Biochemist: The target is peptide-methionine (S)-S-oxide reductase from Saccharomycetales.

Target sequence: MSQKRPTSLRFITSFPRFPKRSFFTMPVVSSLISSNIKKSPQDKVVTVAGGCFWGLEYIYKMHFKDRIVDTQVGFANGNLSNPTYKEVCQGLTYHAEVLQIAYNPEVISYKELIDFFFLVHDPTQDDGQGPDIGTQYRSAVFYLDEEEKEIAEQSLAETQKKWFPHHEIVTQVEKLTSYWDAEDYHQEYLIKNADGYHCPTHVLRTEPKAISV

Starting minibinder sequence: QNNSDIKRLFKNPKSVSEEDIRKLLEQGMSKSEFYSEAEEHVDDKDEIIRLMSMFKKVRAEILEERRQ

Predicted complex (target, then binder):
Amino acid sequence: MSQKRPTSLRFITSFPRFPKRSFFTMPVVSSLISSNIKKSPQDKVVTVAGGCFWGLEYIYKMHFKDRIVDTQVGFANGNLSNPTYKEVCQGLTYHAEVLQIAYNPEVISYKELIDFFFLVHDPTQDDGQGPDIGTQYRSAVFYLDEEEKEIAEQSLAETQKKWFPHHEIVTQVEKLTSYWDAEDYHQEYLIKNADGYHCPTHVLRTEPKAISV
Amino acid sequence: QNNSDIKRLFKNPKSVSEEDIRKLLEQGMSKSEFYSEAEEHVDDKDEIIRLMSMFKKVRAEILEERRQ
């Protein structure tokens, strides 16, 4: 099976025991785009965080099918290089669980992918998503340039007005500064294991959120 | 948390049931603790992730029960 990440020098974040690593490996520089995501040169990549990345990947792939090119799940914008799922799971790295989506802009727009993002998770929950609590489950759009930032902010404002008139959207719109693929066994997890954990808030919203107690 | 209980469960990880996991959750086991114990006693990484999936599923069920 592929060892997609080179051995790296990492911060030690586990207190029960030291993580295994080679002391002689070269430092790993974060890439902003997955090296394993399948895409052609004309394709673009969007990076979003909306809770457990298993469910987020699933709902995008099932909804868009061939209208998107490929997906990868990973970790973004945290304080640890080349993290493992275990390390992120502890909630101390500030990495967000993220989905990267490769798309052909002649087929589907960044705007459409971001509009969908806001409608398939709860963007009003702070530092969590449904039953998953912690900064790794925060709502975020990680943009690559100013055009993406502007479009994400437009989508947020429109969504706030139409879909969440009574609850503040807390989604962070921030620049992508680091990305690391999650381990291979996380990729397409719910396609391979349909009876696995589906986050209950990963459902396409069809009406505005009510003022309920 | 009783480490010997979870060590006993992870001797046969494929036999771990949702009821076993519910008892661990009712005893206050966190996701982080469950993952660490699974990694310590289970060799197959696919099996560890399957156990984590089951843990998250049972936890979601408990939280939904408490909301009702």

Structural biologist: The structures here are computed models, and every effect on binding is a prediction drawn from them rather than a measurement.

Biochemist: What does the binder substitution K57L do?

Structural biologist: It is predicted to bind much more weakly than the starting design. K57, in the binder's helix 4, lies against Y197 in a target loop. With leucine there, the model cannot place the binder reliably, so there are no new contacts to read. Lysine offers a long, flexible chain with a charged tip, and a shorter, branched hydrocarbon may be a poor replacement. The starting design remains the incumbent.

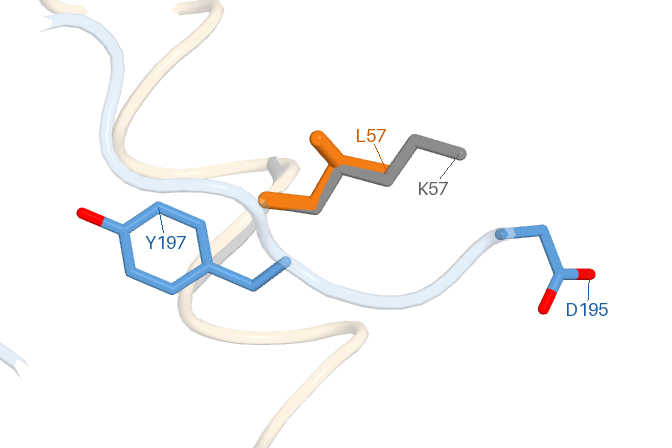
K57L laid onto the earlier design's pose near target D195 and Y197, with the old side chain gray, the new one orange and target residues blue. Here and below, any dashes link polar atoms that lie close in one sampled model; only those that persist from model to model count as bonds in the text.

Biochemist: What about E40Y together with L63N?

Structural biologist: Much weaker binding is predicted, and both are dropped. Binder E40, in helix 3, has no consistent contact with the target, while L63, in helix 4, rests on the target's loop residue P131. The variant's position is uncertain. A small polar amide could be a poor partner for proline's nonpolar ring, but the new tyrosine might also be responsible.

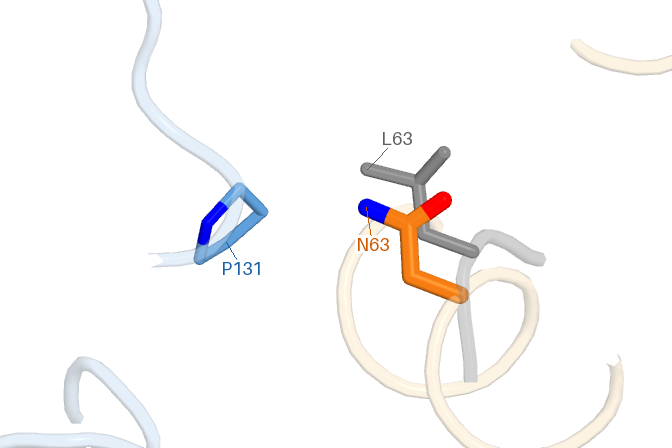
L63N beside target P131.

Biochemist: And K57N?

Structural biologist: This design is predicted to bind more weakly than the incumbent, though the drop is smaller than with leucine. Again no dependable pose emerges to compare with lysine's contact on target Y197. Since both a polar and a nonpolar replacement lose ground, I infer that lysine's length, its charge or both matter. K57 stays.

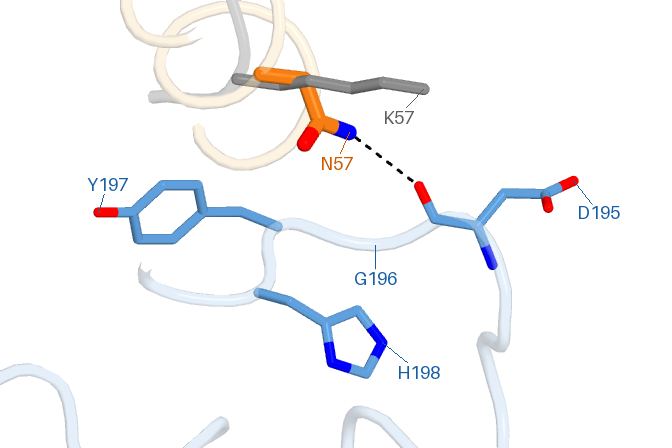
K57N with target D195, G196, Y197 and H198.

Biochemist: How does I49L with R66E fare?

Structural biologist: The pair is predicted to bind more tightly and becomes the incumbent. Both sit in binder helix 4. I49 nestles among the target's W54, Y85, Y185, H186 and Y189, an aromatic patch well suited to a hydrophobic side chain. Leucine keeps these contacts except Y85. Position 66 makes no lasting contact as arginine or glutamate. Elsewhere, binder S53 loses touch with target Y189, and binder K56 loses its salt bridge to target D132. These changes don't explain the gain, and neither substitution can claim it alone.

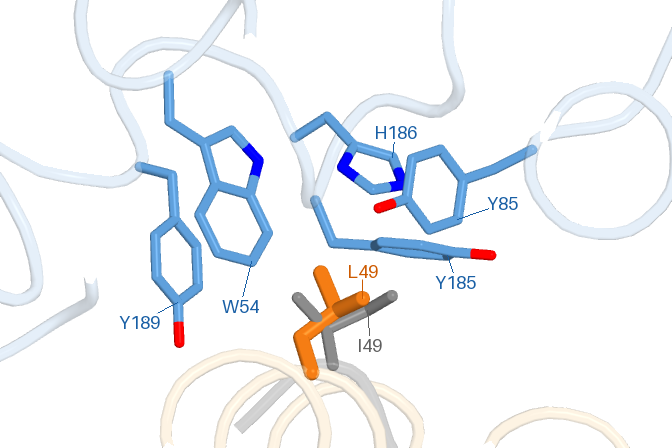
I49L among target W54, Y85, Y185, H186 and Y189.

Biochemist: What happens with E39M?

Structural biologist: The prediction is for much weaker binding than the incumbent's. E39, in binder helix 3, lies along K86 on a target helix and forms a salt bridge with it. Methionine has comparable length but no charge, and the variant finds no well-defined placement. Losing the charge pair is the likely cause, so glutamate is kept.

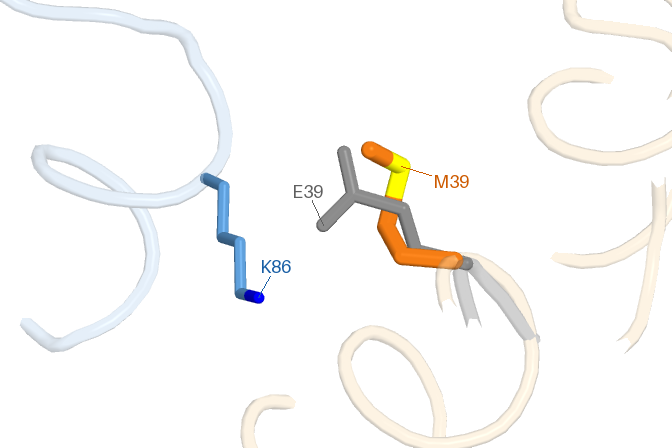
E39M laid onto the earlier design's pose, next to target K86.

Biochemist: And H41N?

Structural biologist: Predicted binding is essentially unchanged. Position 41 is also in binder helix 3, but neither histidine nor asparagine engages the target consistently, which probably explains the indifference. The incumbent stands.

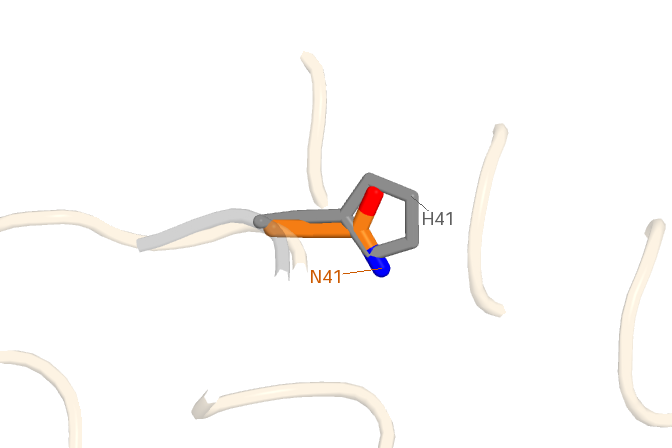
H41N, with no target residue close enough to be drawn.

Biochemist: What comes of combining E39V and R50Q?

Structural biologist: That design is predicted to bind far more weakly and is set aside. Valine cannot reproduce binder E39's salt bridge to target K86, and its branching close to the backbone is less comfortable in a helix. Binder R50, in helix 4, only grazes target Y189. The new pose is too uncertain to interpret. The result agrees with E39M, although R50Q may contribute.

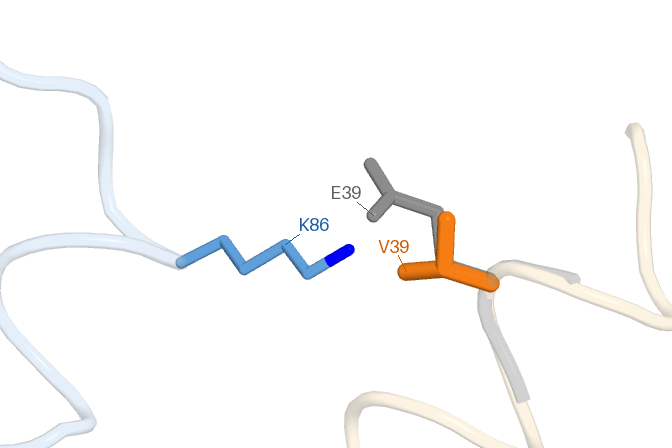
E39V laid onto the earlier design's pose, with target K86.

Biochemist: What does S53A do?

Structural biologist: It too is predicted to bind much more weakly. S53, in binder helix 4, sits against target W54 and hydrogen bonds to the backbone of target Y197. Alanine lacks the hydroxyl, and the model no longer settles on a trustworthy complex. Alanine generally suits helices, so I suspect the loss comes from that hydrogen bond, which may fix the binder against the target loop. Serine remains.

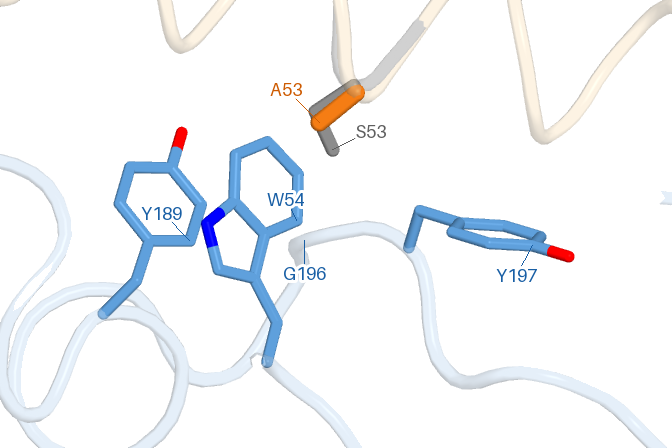
S53A laid onto the earlier design's pose, near target W54, Y189, G196 and Y197.

Biochemist: How about L63W?

Structural biologist: Here the design is predicted to bind much more tightly, and it takes over as the incumbent. Binder L63 touches only target P131, whereas tryptophan spreads across G130, P131, P200 and T201 in the target's loops. Binder A60 shifts from target P131 to Y197 and P200, and binder S53 regains target Y189. A broad aromatic face fits well against proline rings and the exposed backbone at glycine, so the wider coverage plausibly accounts for the gain.

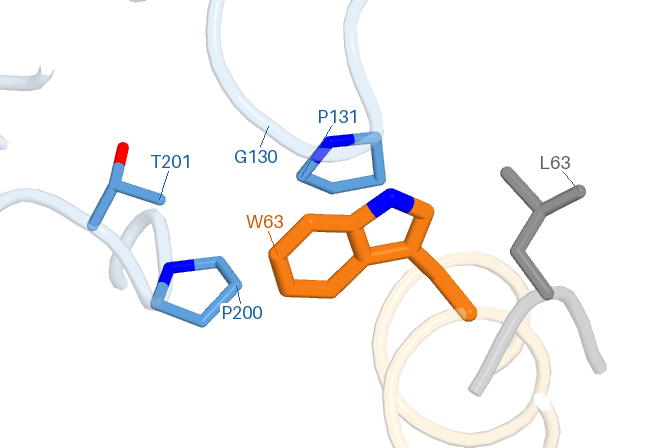
L63W with target G130, P131, P200 and T201.

Biochemist: And K45T?

Structural biologist: It is predicted to bind about as tightly as the incumbent. At position 45 of binder helix 4, lysine and threonine both lean on target Y185. That contact apparently needs neither a long chain nor a positive charge. With nothing gained, K45 is retained.

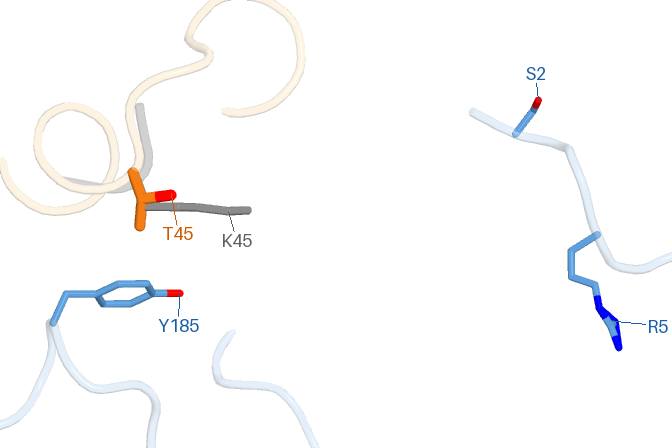
K45T near target S2, R5 and Y185.

Biochemist: What about E39Q with D46M?

Structural biologist: Together they are predicted to bind more weakly, so neither is carried forward. Binder Q39 still lies against target K86, but the neutral amide gives up the salt bridge. In binder helix 4, D46 only brushes target Y185, while methionine makes fuller contact with it. Binder Y35 also picks up target C89. The added packing does not rescue the design. The missing charge at 39 fits the earlier results, though this pair cannot separate it from D46M.

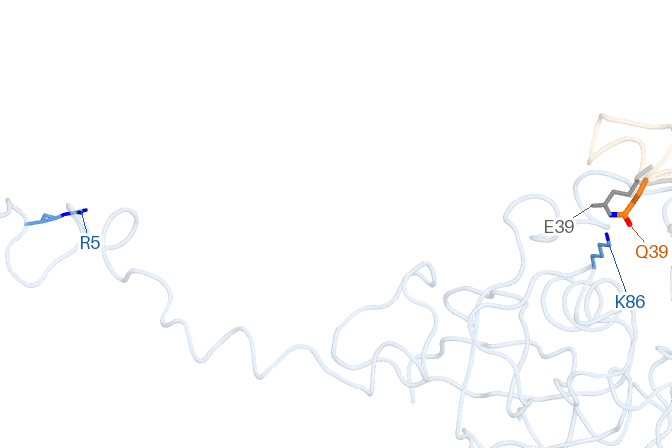
E39Q with target R5 and K86.

Biochemist: How does S32T compare?

Structural biologist: No real change in binding is predicted. S32, in binder helix 3, just skims target Q90, and threonine has no persistent contact at all. So marginal a touch seems to cost little when lost, and the incumbent is unchanged.

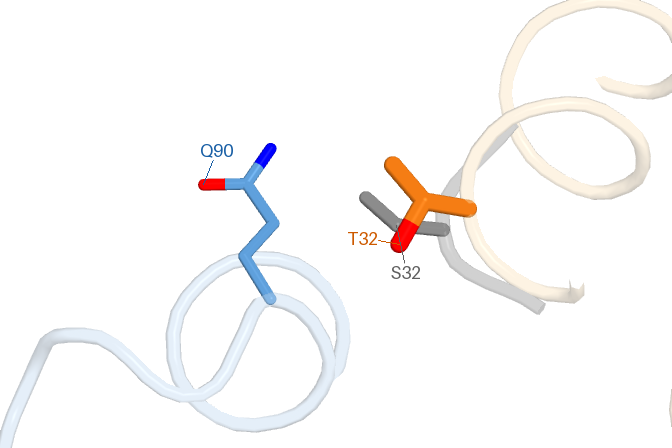
S32T beside target Q90.

Biochemist: What happens with L49I?

Structural biologist: This design is predicted to bind about the same as the incumbent. Restoring the binder's isoleucine adds target Y85 to leucine's contacts with W54, Y185, H186 and Y189. The aromatic patch seems to accept either isomer, which cautions against crediting leucine for the earlier gain. That doesn't establish R66E as the cause, because the binder now also carries W63. L49 stays.

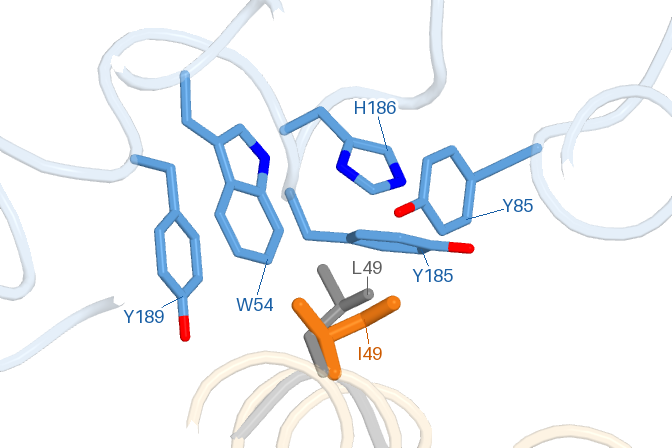
L49I among target W54, Y85, Y185, H186 and Y189.

Biochemist: And D43S with E64K?

Structural biologist: Predicted binding holds level, and the pair is not adopted. Position 43, in a binder loop, has no regular target partner with either side chain. In binder helix 4, E64 scarcely reaches target P200, while lysine rests against it. An extra contact evidently need not bring a predicted benefit.

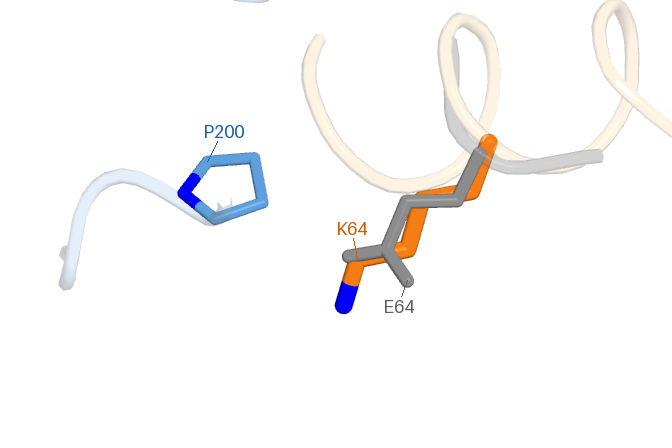
E64K next to target P200.

Biochemist: What does K31E do?

Structural biologist: It is predicted to bind more tightly, making it the new incumbent. K31, in binder helix 3, touches target C89 and hydrogen bonds to target Y137. Glutamate preserves both interactions and also lies against Y137. Binder S32 now meets target C89 and Q90, and binder K56 gains a hydrogen bond to Y137, while binder A60 loses target Y197. E31 does come close to target D132, and those like charges should repel. I infer that the improved fit around Y137 and C89 outweighs that cost.

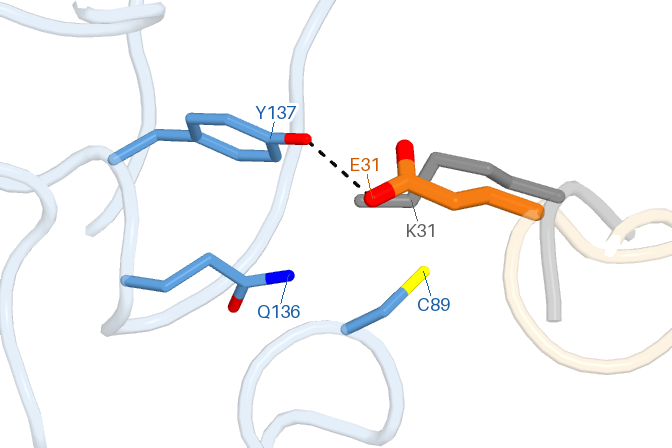
K31E with target C89, Q136 and Y137.

Biochemist: And E39D?

Structural biologist: The prediction shows no appreciable difference in binding, so E39 is kept. The binder's shorter aspartate no longer lies along target K86, but it keeps the salt bridge. Every design with a neutral residue here is predicted to bind more weakly, which suggests that negative charge matters more than length or packing.

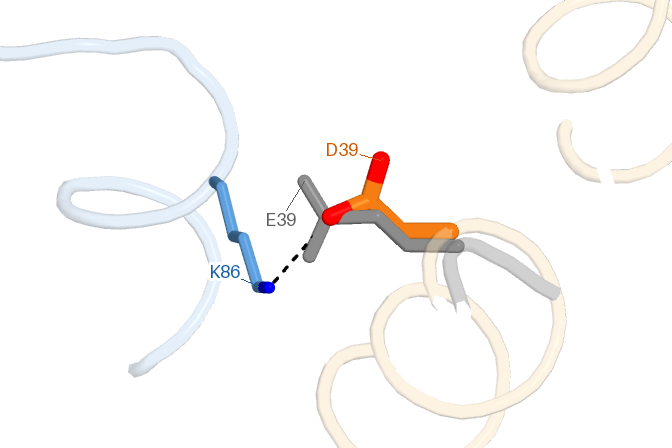
E39D beside target K86.

Biochemist: Which design comes out best overall?

Structural biologist: The incumbent carrying K31E, I49L, L63W and R66E. It is predicted to bind much more tightly than the starting design, and its interface is modeled with confidence.

Final sequence: QNNSDIKRLFKNPKSVSEEDIRKLLEQGMSESEFYSEAEEHVDDKDEILRLMSMFKKVRAEIWEEERQ

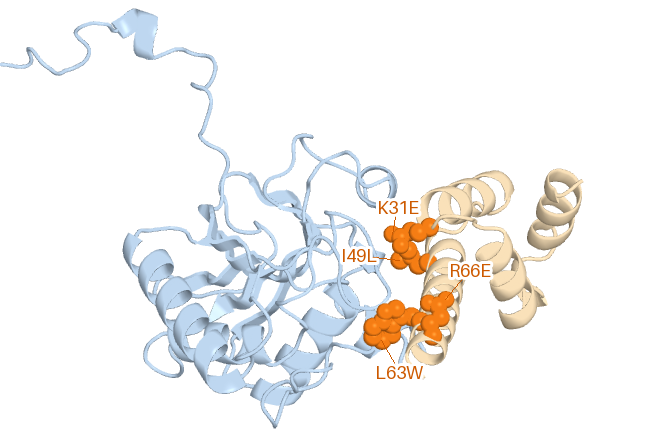
The whole final complex, with the target pale blue, the binder pale orange and the side chains that differ from the start as orange spheres.

Biochemist: So what does this target want from a binder?

Structural biologist: The predictions favor an interface carried by binder helices 3 and 4. On helix 3, they favor an acidic residue at 39 for target K86, and glutamate over lysine at 31 beside target C89 and Y137. Binder Y35 covers target Y85 and K86, though it is never varied.

On helix 4, they favor leucine or isoleucine at 49 for the target's aromatic patch, serine at 53 for the backbone of target Y197, and tryptophan at 63 across target G130, P131 and P200. Lysine is preferred at 57, where in the final model it lies on target Y197 and hydrogen bonds to the backbone of target D195. Binder K56 hydrogen bonds to target Y85 and Y137, and binder R59 pairs with target D132, but neither is tested by substitution.

Binder positions 32, 41 and 45 tolerate the replacements tried, as do 43 and 64 together. The changes to avoid, on these predictions, are neutralizing 39, removing the hydroxyl at 53, and replacing the lysine at 57 with a shorter, uncharged side chain.